# Substitutions in a minibinder against a mouse T-cell receptor beta chain

The target was the mouse T-cell receptor beta chain V region 3H.25: SKVIQTPRYLVKGQGQKAKMRCIPEKGHPVVFWYQQNKNNEFKFLINFQNQEVLQQIDMTEKRFSAECPSNSPCSLEIQSSEAGDSALYLCASSLFGTSDYTFGSGTRLLVIGKA

The starting design was a 72-residue minibinder: MESPFQTLVRNPPGVDLPVIREMRREFEEDERENGDDPKDADFYRDASRGFDYLERKAEEEEEEEEEELRRR

Modelled complex:
Amino acid sequence: SKVIQTPRYLVKGQGQKAKMRCIPEKGHPVVFWYQQNKNNEFKFLINFQNQEVLQQIDMTEKRFSAECPSNSPCSLEIQSSEAGDSALYLCASSLFGTSDYTFGSGTRLLVIGKA
Amino acid sequence: MESPFQTLVRNPPGVDLPVIREMRREFEEDERENGDDPKDADFYRDASRGFDYLERKAEEEEEEEEEELRRR
Repeated sequence: SKVIQTPRYLVKGQGQKAKMRCIPEKGHPVVFWYQQNKNNEFKFLINFQNQEVLQQIDMTEKRFSAECPSNSPCSLEIQSSEAGDSALYLCASSLFGTSDYTFGSGTRLLVIGKA
Repeated sequence: MESPFQTLVRNPPGVDLPVIREMRREFEEDERENGDDPKDADFYRDASRGFDYLERKAEEEEEEEEEELRRR
């Protein structure tokens, strides 16, 4: 009865791809991804019902790649990391998409310069 | 321009030894999966030096705290 996110911490250089994974709670077909900033504000990125994207913001469509395959973990990938991408990325799942959300512990992404 | 090593040393993601070790373990896994790309080799090498420094510093701080407790 838990959402599993990996890795817990991810350190990447600017310009590198940054990929993180989420195993939703068993039996939950709806999966959400959020970005949490330093002020604890949640920014919705994308959600799925099963393997299909239901909604996503323009930034996600342009800068991210995401999927929820039927036989492997859901993933969120930043194509080219920027300093502004440093954040806690949260995955949540639910049965109906309207209530009773289960949240993972998050992946904390730190983007640093490559020099 | 700051290198990965300089960034980590000046802006440590945490001073808690268990957290630093967990971050290092996951960083090393990422390096195993992605570190063969020549464009990224310098990044992984330099950032690894940063984790070496941070872990050593945290270990020294715990040792100093243990010594102080023994003197009480």

The site comprised target residues Pro7 to Gly13, Gln16, and part of the stretch from Leu110 to Ala115. Binder helix 1 lay against target Ile112 and Lys114, helix 2 followed the strand carrying target Tyr9, and helix 3 reached across both stretches.

All structures and binding effects here are computed estimates, which experiments would have to confirm. Each variant was built on and compared with the current lead, initially the starting design. Substitutions always refer to the binder.

## P13S, E22D, M23R and F43S

Binder Pro13 touched target Leu110, Glu22 and Met23 met target Tyr9, and Phe43 nestled among target Val11, Lys12, Gly13, Gln16, Ile112 and Lys114. Predicted affinity decreased sharply. No reliable pose emerged, perhaps partly because serine could not fill the ring's space.

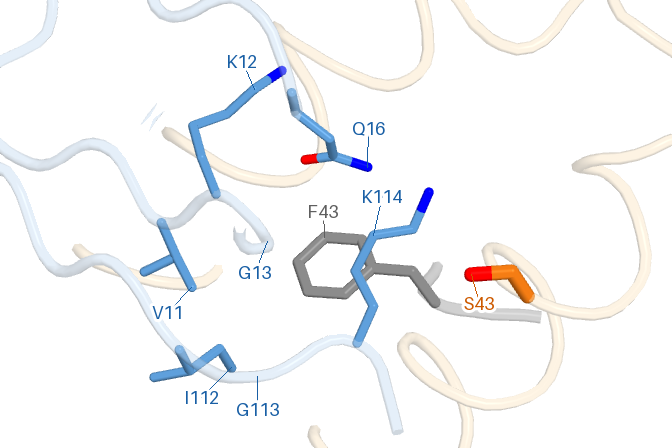
F43S overlaid on the earlier pose, with the old side chain gray, the new orange, and target residues including Val11 and Ile112 blue. Throughout, dashed lines are the polar contacts of just the one model drawn; only those that persist from model to model count as bonds in the text.

## E2K, E22Q and F43L

Binder Glu2 grazed target Ala115, Glu22 rested on target Tyr9, and Phe43 bridged both stretches. The variant underperformed severely in silico and could not be placed confidently. Losing the flat ring, or acids near a basic site, may have contributed.

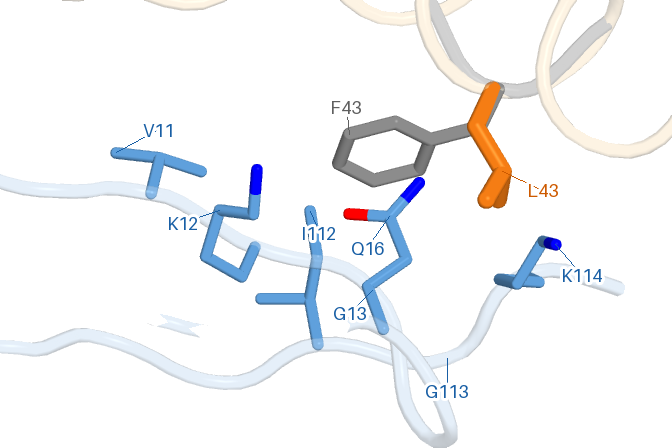
F43L on the earlier pose, near target Val11, Gln16 and Ile112.

## S3T, E26D, F27N and E64F

Binder Glu26 hydrogen-bonded to the backbone of target Arg8 and Tyr9, and Phe27 covered target Val11. Binder Ser3 skimmed the target's tail, while Glu64 had no lasting contact. The combination was predicted to be highly damaging. In a different pose, binder Asn27 took over the backbone bonds and Asp26 merely touched target Tyr9, suggesting that helix 2 had been displaced.

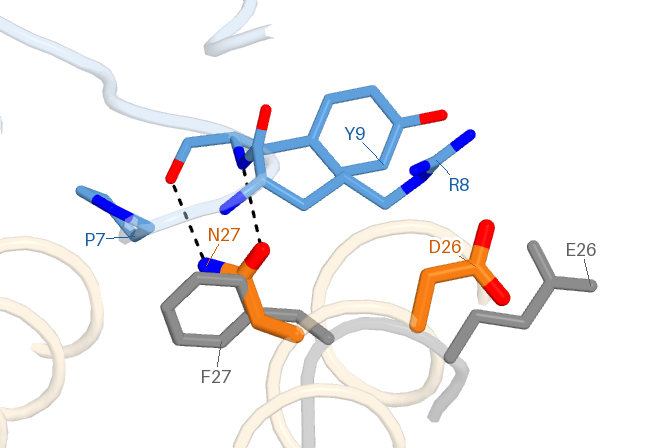
E26D and F27N near target Pro7, Arg8 and Tyr9, with the old binder overlaid on the new pose.

## S3T, P4E, E26Y and K39Y

Binder Ser3 bordered the target's tail, Pro4 and the Lys39 backbone contacted target Lys114, and Glu26 held the target backbone. These changes were expected to hurt greatly. No convincing complex formed, possibly because bulky tyrosine could not reproduce the carboxylate's hydrogen bonds.

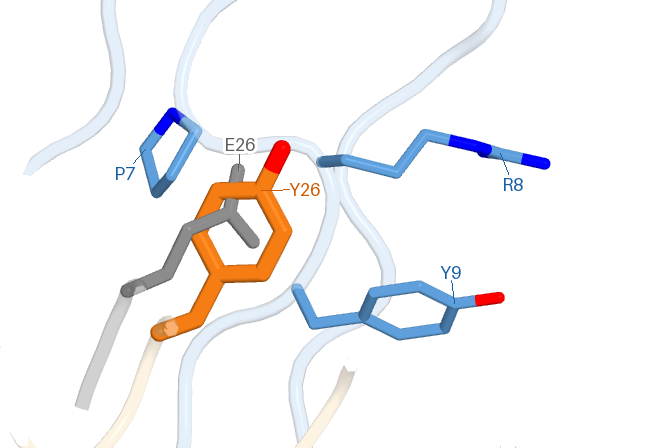
E26Y beside target Pro7, Arg8 and Tyr9.

## M1E, E22Q, F27V and N34D

Binder Met1 and Asn34 brushed target Ala115 and Lys12 respectively, while binder Glu22 and Phe27 lay against target Tyr9 and Val11. The variant was expected to be a much weaker binder. Its Glu1 and Asp34 formed salt bridges with target Lys114 and Lys12, and its Gln22 and Val27 kept the old partners. However, binder Pro4 and Lys39 let go of target Lys114, and binder Glu26 left target Pro7. The added charge pairs apparently could not compensate.

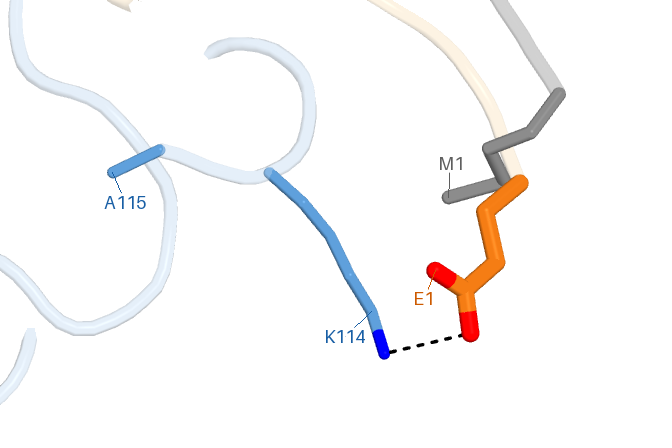
M1E beside target Lys114 and Ala115.

## L17K, F27L, D42K and F43L

Binder Leu17 and Asp42 had no stable partners, whereas both phenylalanines touched target Val11. Predicted affinity fell steeply, leaving the pose uncertain. Removing two rings and adding positive charge were both plausible causes.

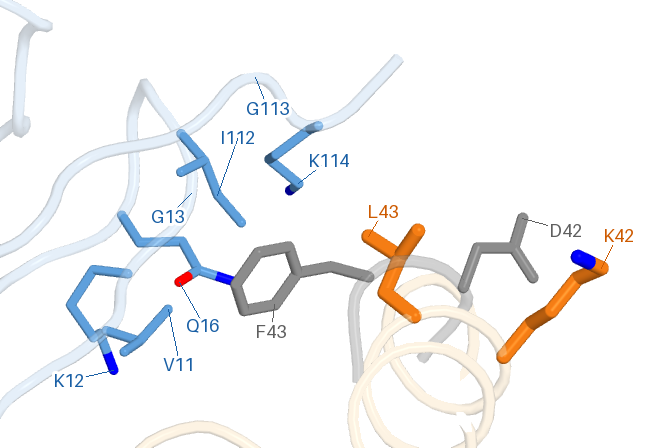
F43L and D42K on the earlier pose, near target Lys12, Ile112 and Lys114.

## E22L, E26R, F27I and F43Y

Binder Glu22, Glu26 and Phe27 lined the target from Pro7 to Val11, with binder Phe43 just beyond. The set was predicted to be very damaging, and no dependable pose remained. Among other possible causes, arginine's side chain cannot accept hydrogen bonds as glutamate's does.

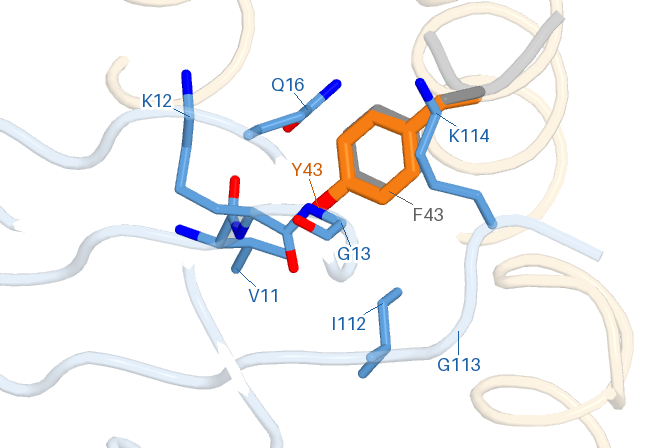
F43Y on the earlier pose, near target Val11, Gly13 and Ile112.

## E26Q and D30F

Binder Glu26 bonded to the target backbone, and Asp30 formed a salt bridge with target Lys12. The pair underperformed badly in silico, without a trustworthy pose. This suggested that one or both acids helped anchor helix 2.

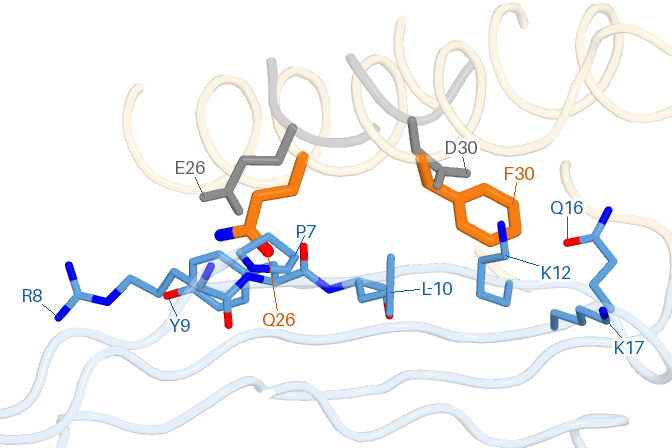
E26Q and D30F on the earlier pose, near target Arg8, Tyr9 and Lys12.

## V19I and S48K

Binder Val19 leaned on target Tyr9, while binder Ser48 made no sustained contact. Predicted affinity increased, and this variant became the current lead. Binder Ile19 kept the same partner and Phe51 gained contact with target Val11, although binder Lys39 lost its bond to target Lys114. Subtle repacking may have helped, but neither substitution was tested alone.

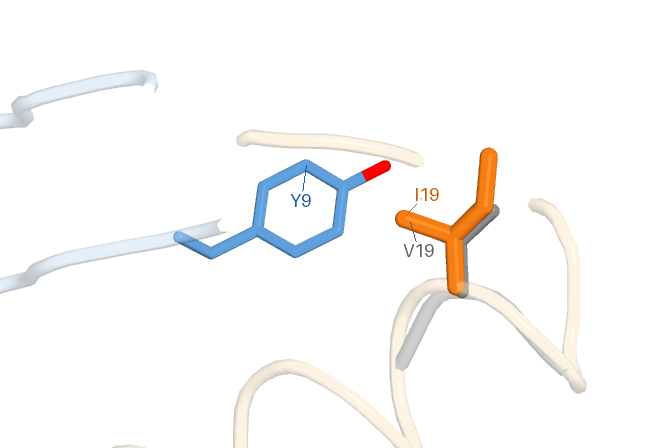
V19I beside target Tyr9.

## S3T, I19T, E26D and K39D

Binder Ser3 and Lys39 grazed target Ala115 and Lys114, binder Ile19 touched target Tyr9, and Glu26 held the target backbone. The variant outperformed the current lead in silico and replaced it.

Binder Thr3 settled against target Ala115, Thr19 stayed on target Tyr9, and Asp26 preserved the bonds to the backbone of target Arg8 and Tyr9. Binder Asp39 restored the backbone bond to target Lys114, and binder Glu33 gained a salt bridge with target Arg21. Swapping lysine for an acid probably suited this basic surface. E26D had earlier fared poorly alongside F27N, so its companions evidently mattered.

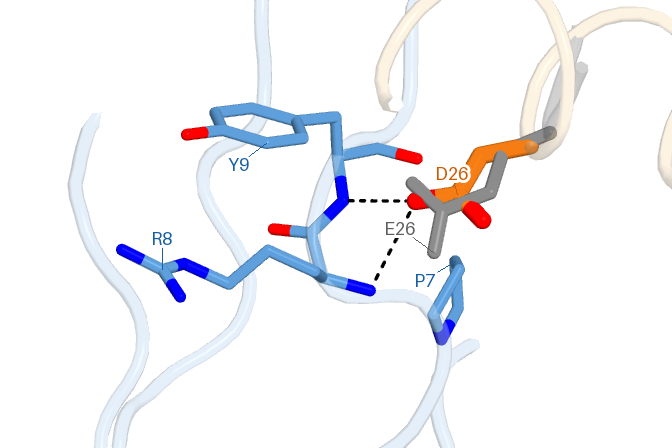
E26D beside target Pro7, Arg8 and Tyr9.

## N11L, P18S and E62G

Binder Asn11, Pro18 and Glu62 all lacked persistent target contacts. Replacing them was expected to hurt severely, and the pose became unreliable. Contacts did not explain this, though losing a proline or placing glycine in a helix might disturb the fold.

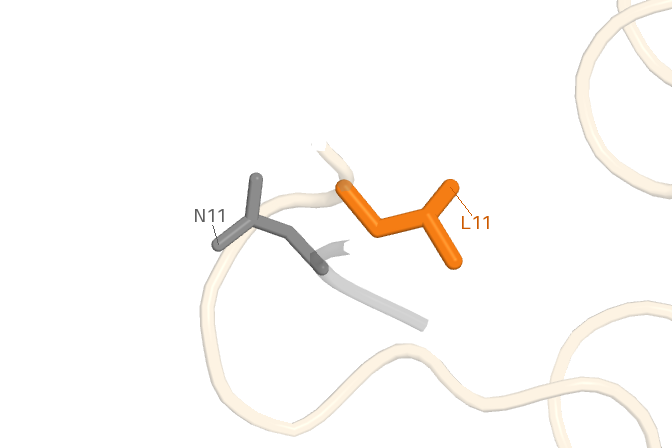
N11L, with no target residue close enough to draw.

## L8M, E22Q and M23Y

Binder Leu8 touched target Ile112, Glu22 met target Arg8 and Tyr9, and Met23 shared that tyrosine. Much weaker binding was predicted, with no clear placement. The new ring at binder position 23 may have crowded the interface.

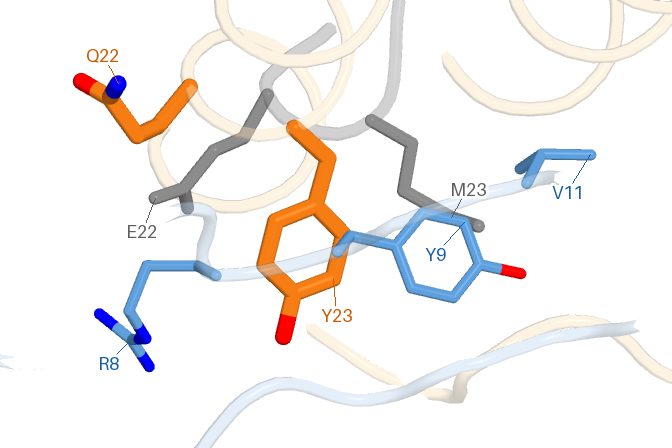
M23Y and E22Q near target Arg8, Tyr9 and Val11.

## R24K, F27N and Y53E

Of these binder residues, only Phe27 consistently touched the target, at Val11. Predicted affinity dropped greatly. Binder Asn27 again bonded to the backbone of target Arg8 and Tyr9, and the pose shifted, costing contacts at binder Thr7, Asp26 and Asp39. The repetition suggested that this asparagine competed with position 26.

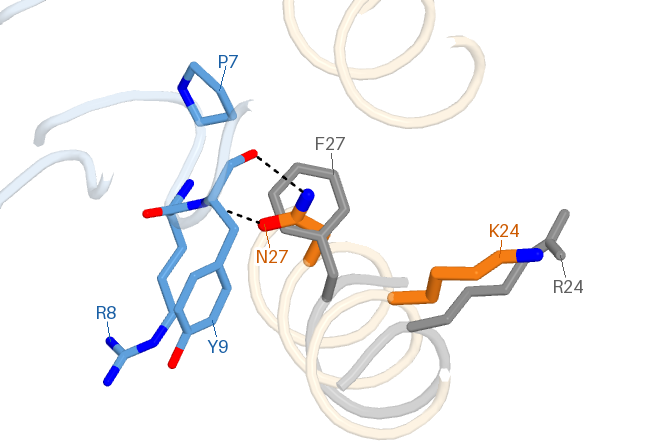
F27N and R24K with target Pro7, Arg8 and Tyr9, the old binder overlaid on the new pose.

## D26E, F27R, D30E and F43Y

Binder Asp26 and Asp30 held the target's backbone and Lys12, while binder Phe27 and Phe43 covered target Val11 and the patch around Gly13. The variant underperformed heavily in silico, with no credible pose. Since glutamate had already served at position 26, suspicion fell on the other changes.

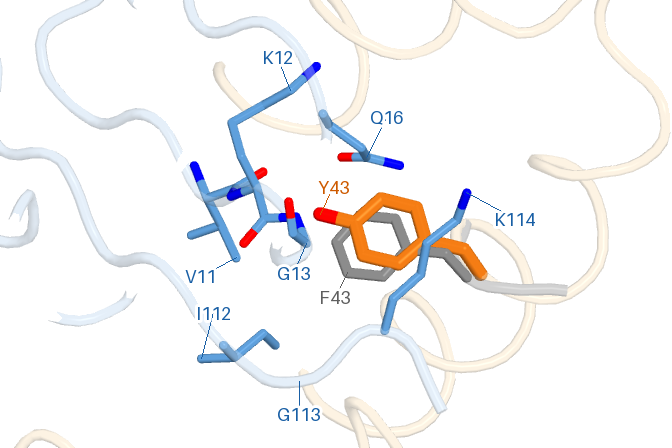
F43Y on the earlier pose, near target Lys12, Gly13 and Ile112.

## E33Q, D40P, F43I and Y44E

Binder Glu33 paired with target Arg21, Asp40 and Phe43 both contacted target Gln16 and Lys114, and binder Tyr44 hydrogen-bonded to target Lys12. The changes were predicted to be severely damaging. The pose was unresolved, and proline may have distorted helix 3 while its contacting side chains were lost.

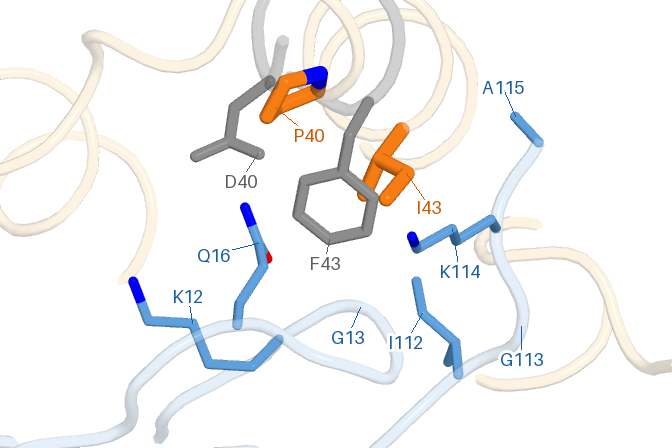
F43I and D40P near target Gln16, Ile112 and Lys114.

## L8T, M23L and D30V

Binder Leu8, Met23 and Asp30 engaged target Ile112, Tyr9 and Lys12 respectively. Computed affinity decreased drastically, and no firm pose was found. Valine could not keep the salt bridge, and threonine probably offered less nonpolar cover.

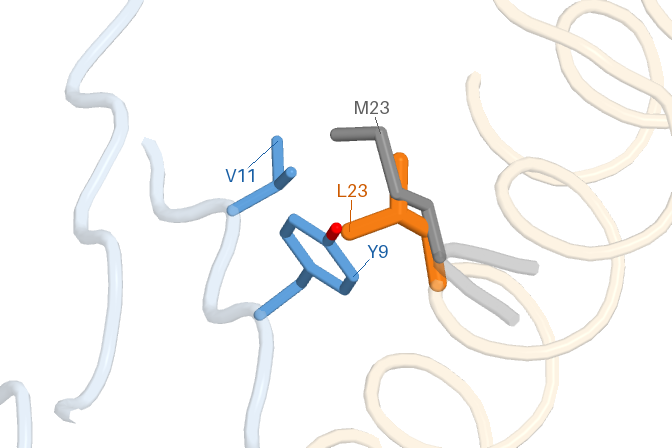
M23L on the earlier pose, near target Tyr9 and Val11.

## T7S, F51L and E67A

Binder Thr7 rested on target Ile112, Phe51 by now only brushed target Val11, and binder Glu67 had no regular partner. The variant was expected to be a stronger binder and became the current lead. Its Ser7 kept the packing and added a hydrogen bond to the backbone of target Gly13. Binder Leu51 and Ala67 made no lasting contacts, and Thr3 left target Ala115. The new bond was a plausible cause, though T7S was not isolated.

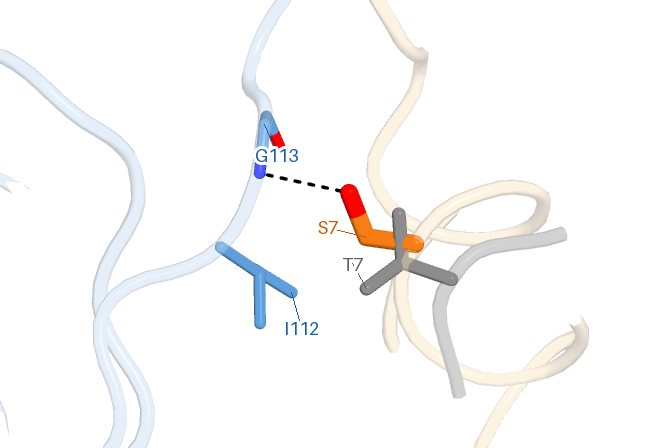
T7S beside target Ile112 and Gly113.

## E22S, F27Y, D40N and F43Y

Binder Glu22 and Asp40 formed salt bridges with target Arg8 and Lys114, while the phenylalanines covered target Val11 and the Gly13 patch. The set was expected to hurt greatly and gave no reliable complex. Lost charges, or hydroxyls forced into close packing, could have been responsible.

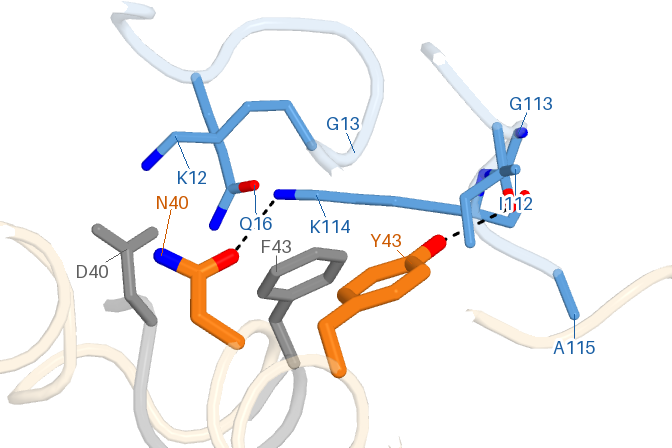
F43Y and D40N near target Gln16, Ile112 and Lys114.

## What this target wants from a binder

The best design carried S3T, T7S, V19T, E26D, K39D, S48K, F51L and E67A: METPFQSLVRNPPGVDLPTIREMRRDFEEDERENGDDPDDADFYRDAKRGLDYLERKAEEEEEEEEAELRRR

It far outperformed the starting design in silico, with a confidently modelled interface.

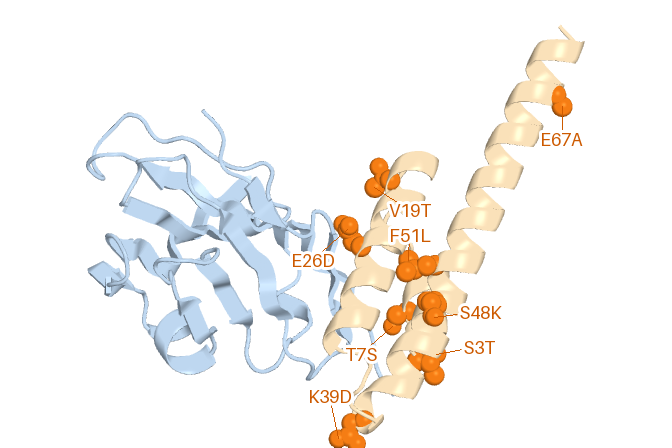
The final complex, with the target pale blue, the binder pale orange and the changed side chains as orange spheres.

The predictions favored acidic side chains around a nonpolar center. On the binder, that meant aspartate or glutamate at 26 for the backbone of target Arg8 and Tyr9, and acids at 22, 30, 33 and 40 for target Arg8, Lys12, Arg21 and Lys114 respectively. Binder Leu8, Met23, Phe27 and Phe43 supplied packing, while Ser7, Tyr44 and the Asp39 backbone added hydrogen bonds. Position 19 accepted valine, isoleucine or threonine, all beta-branched.

The predictions disfavored variants that replaced binder Phe27 or Phe43, removed interface acids, or put a competing asparagine at 27. Even changes outside the interface could be costly. Because substitutions always came in groups, these preferences for individual positions remain inferences.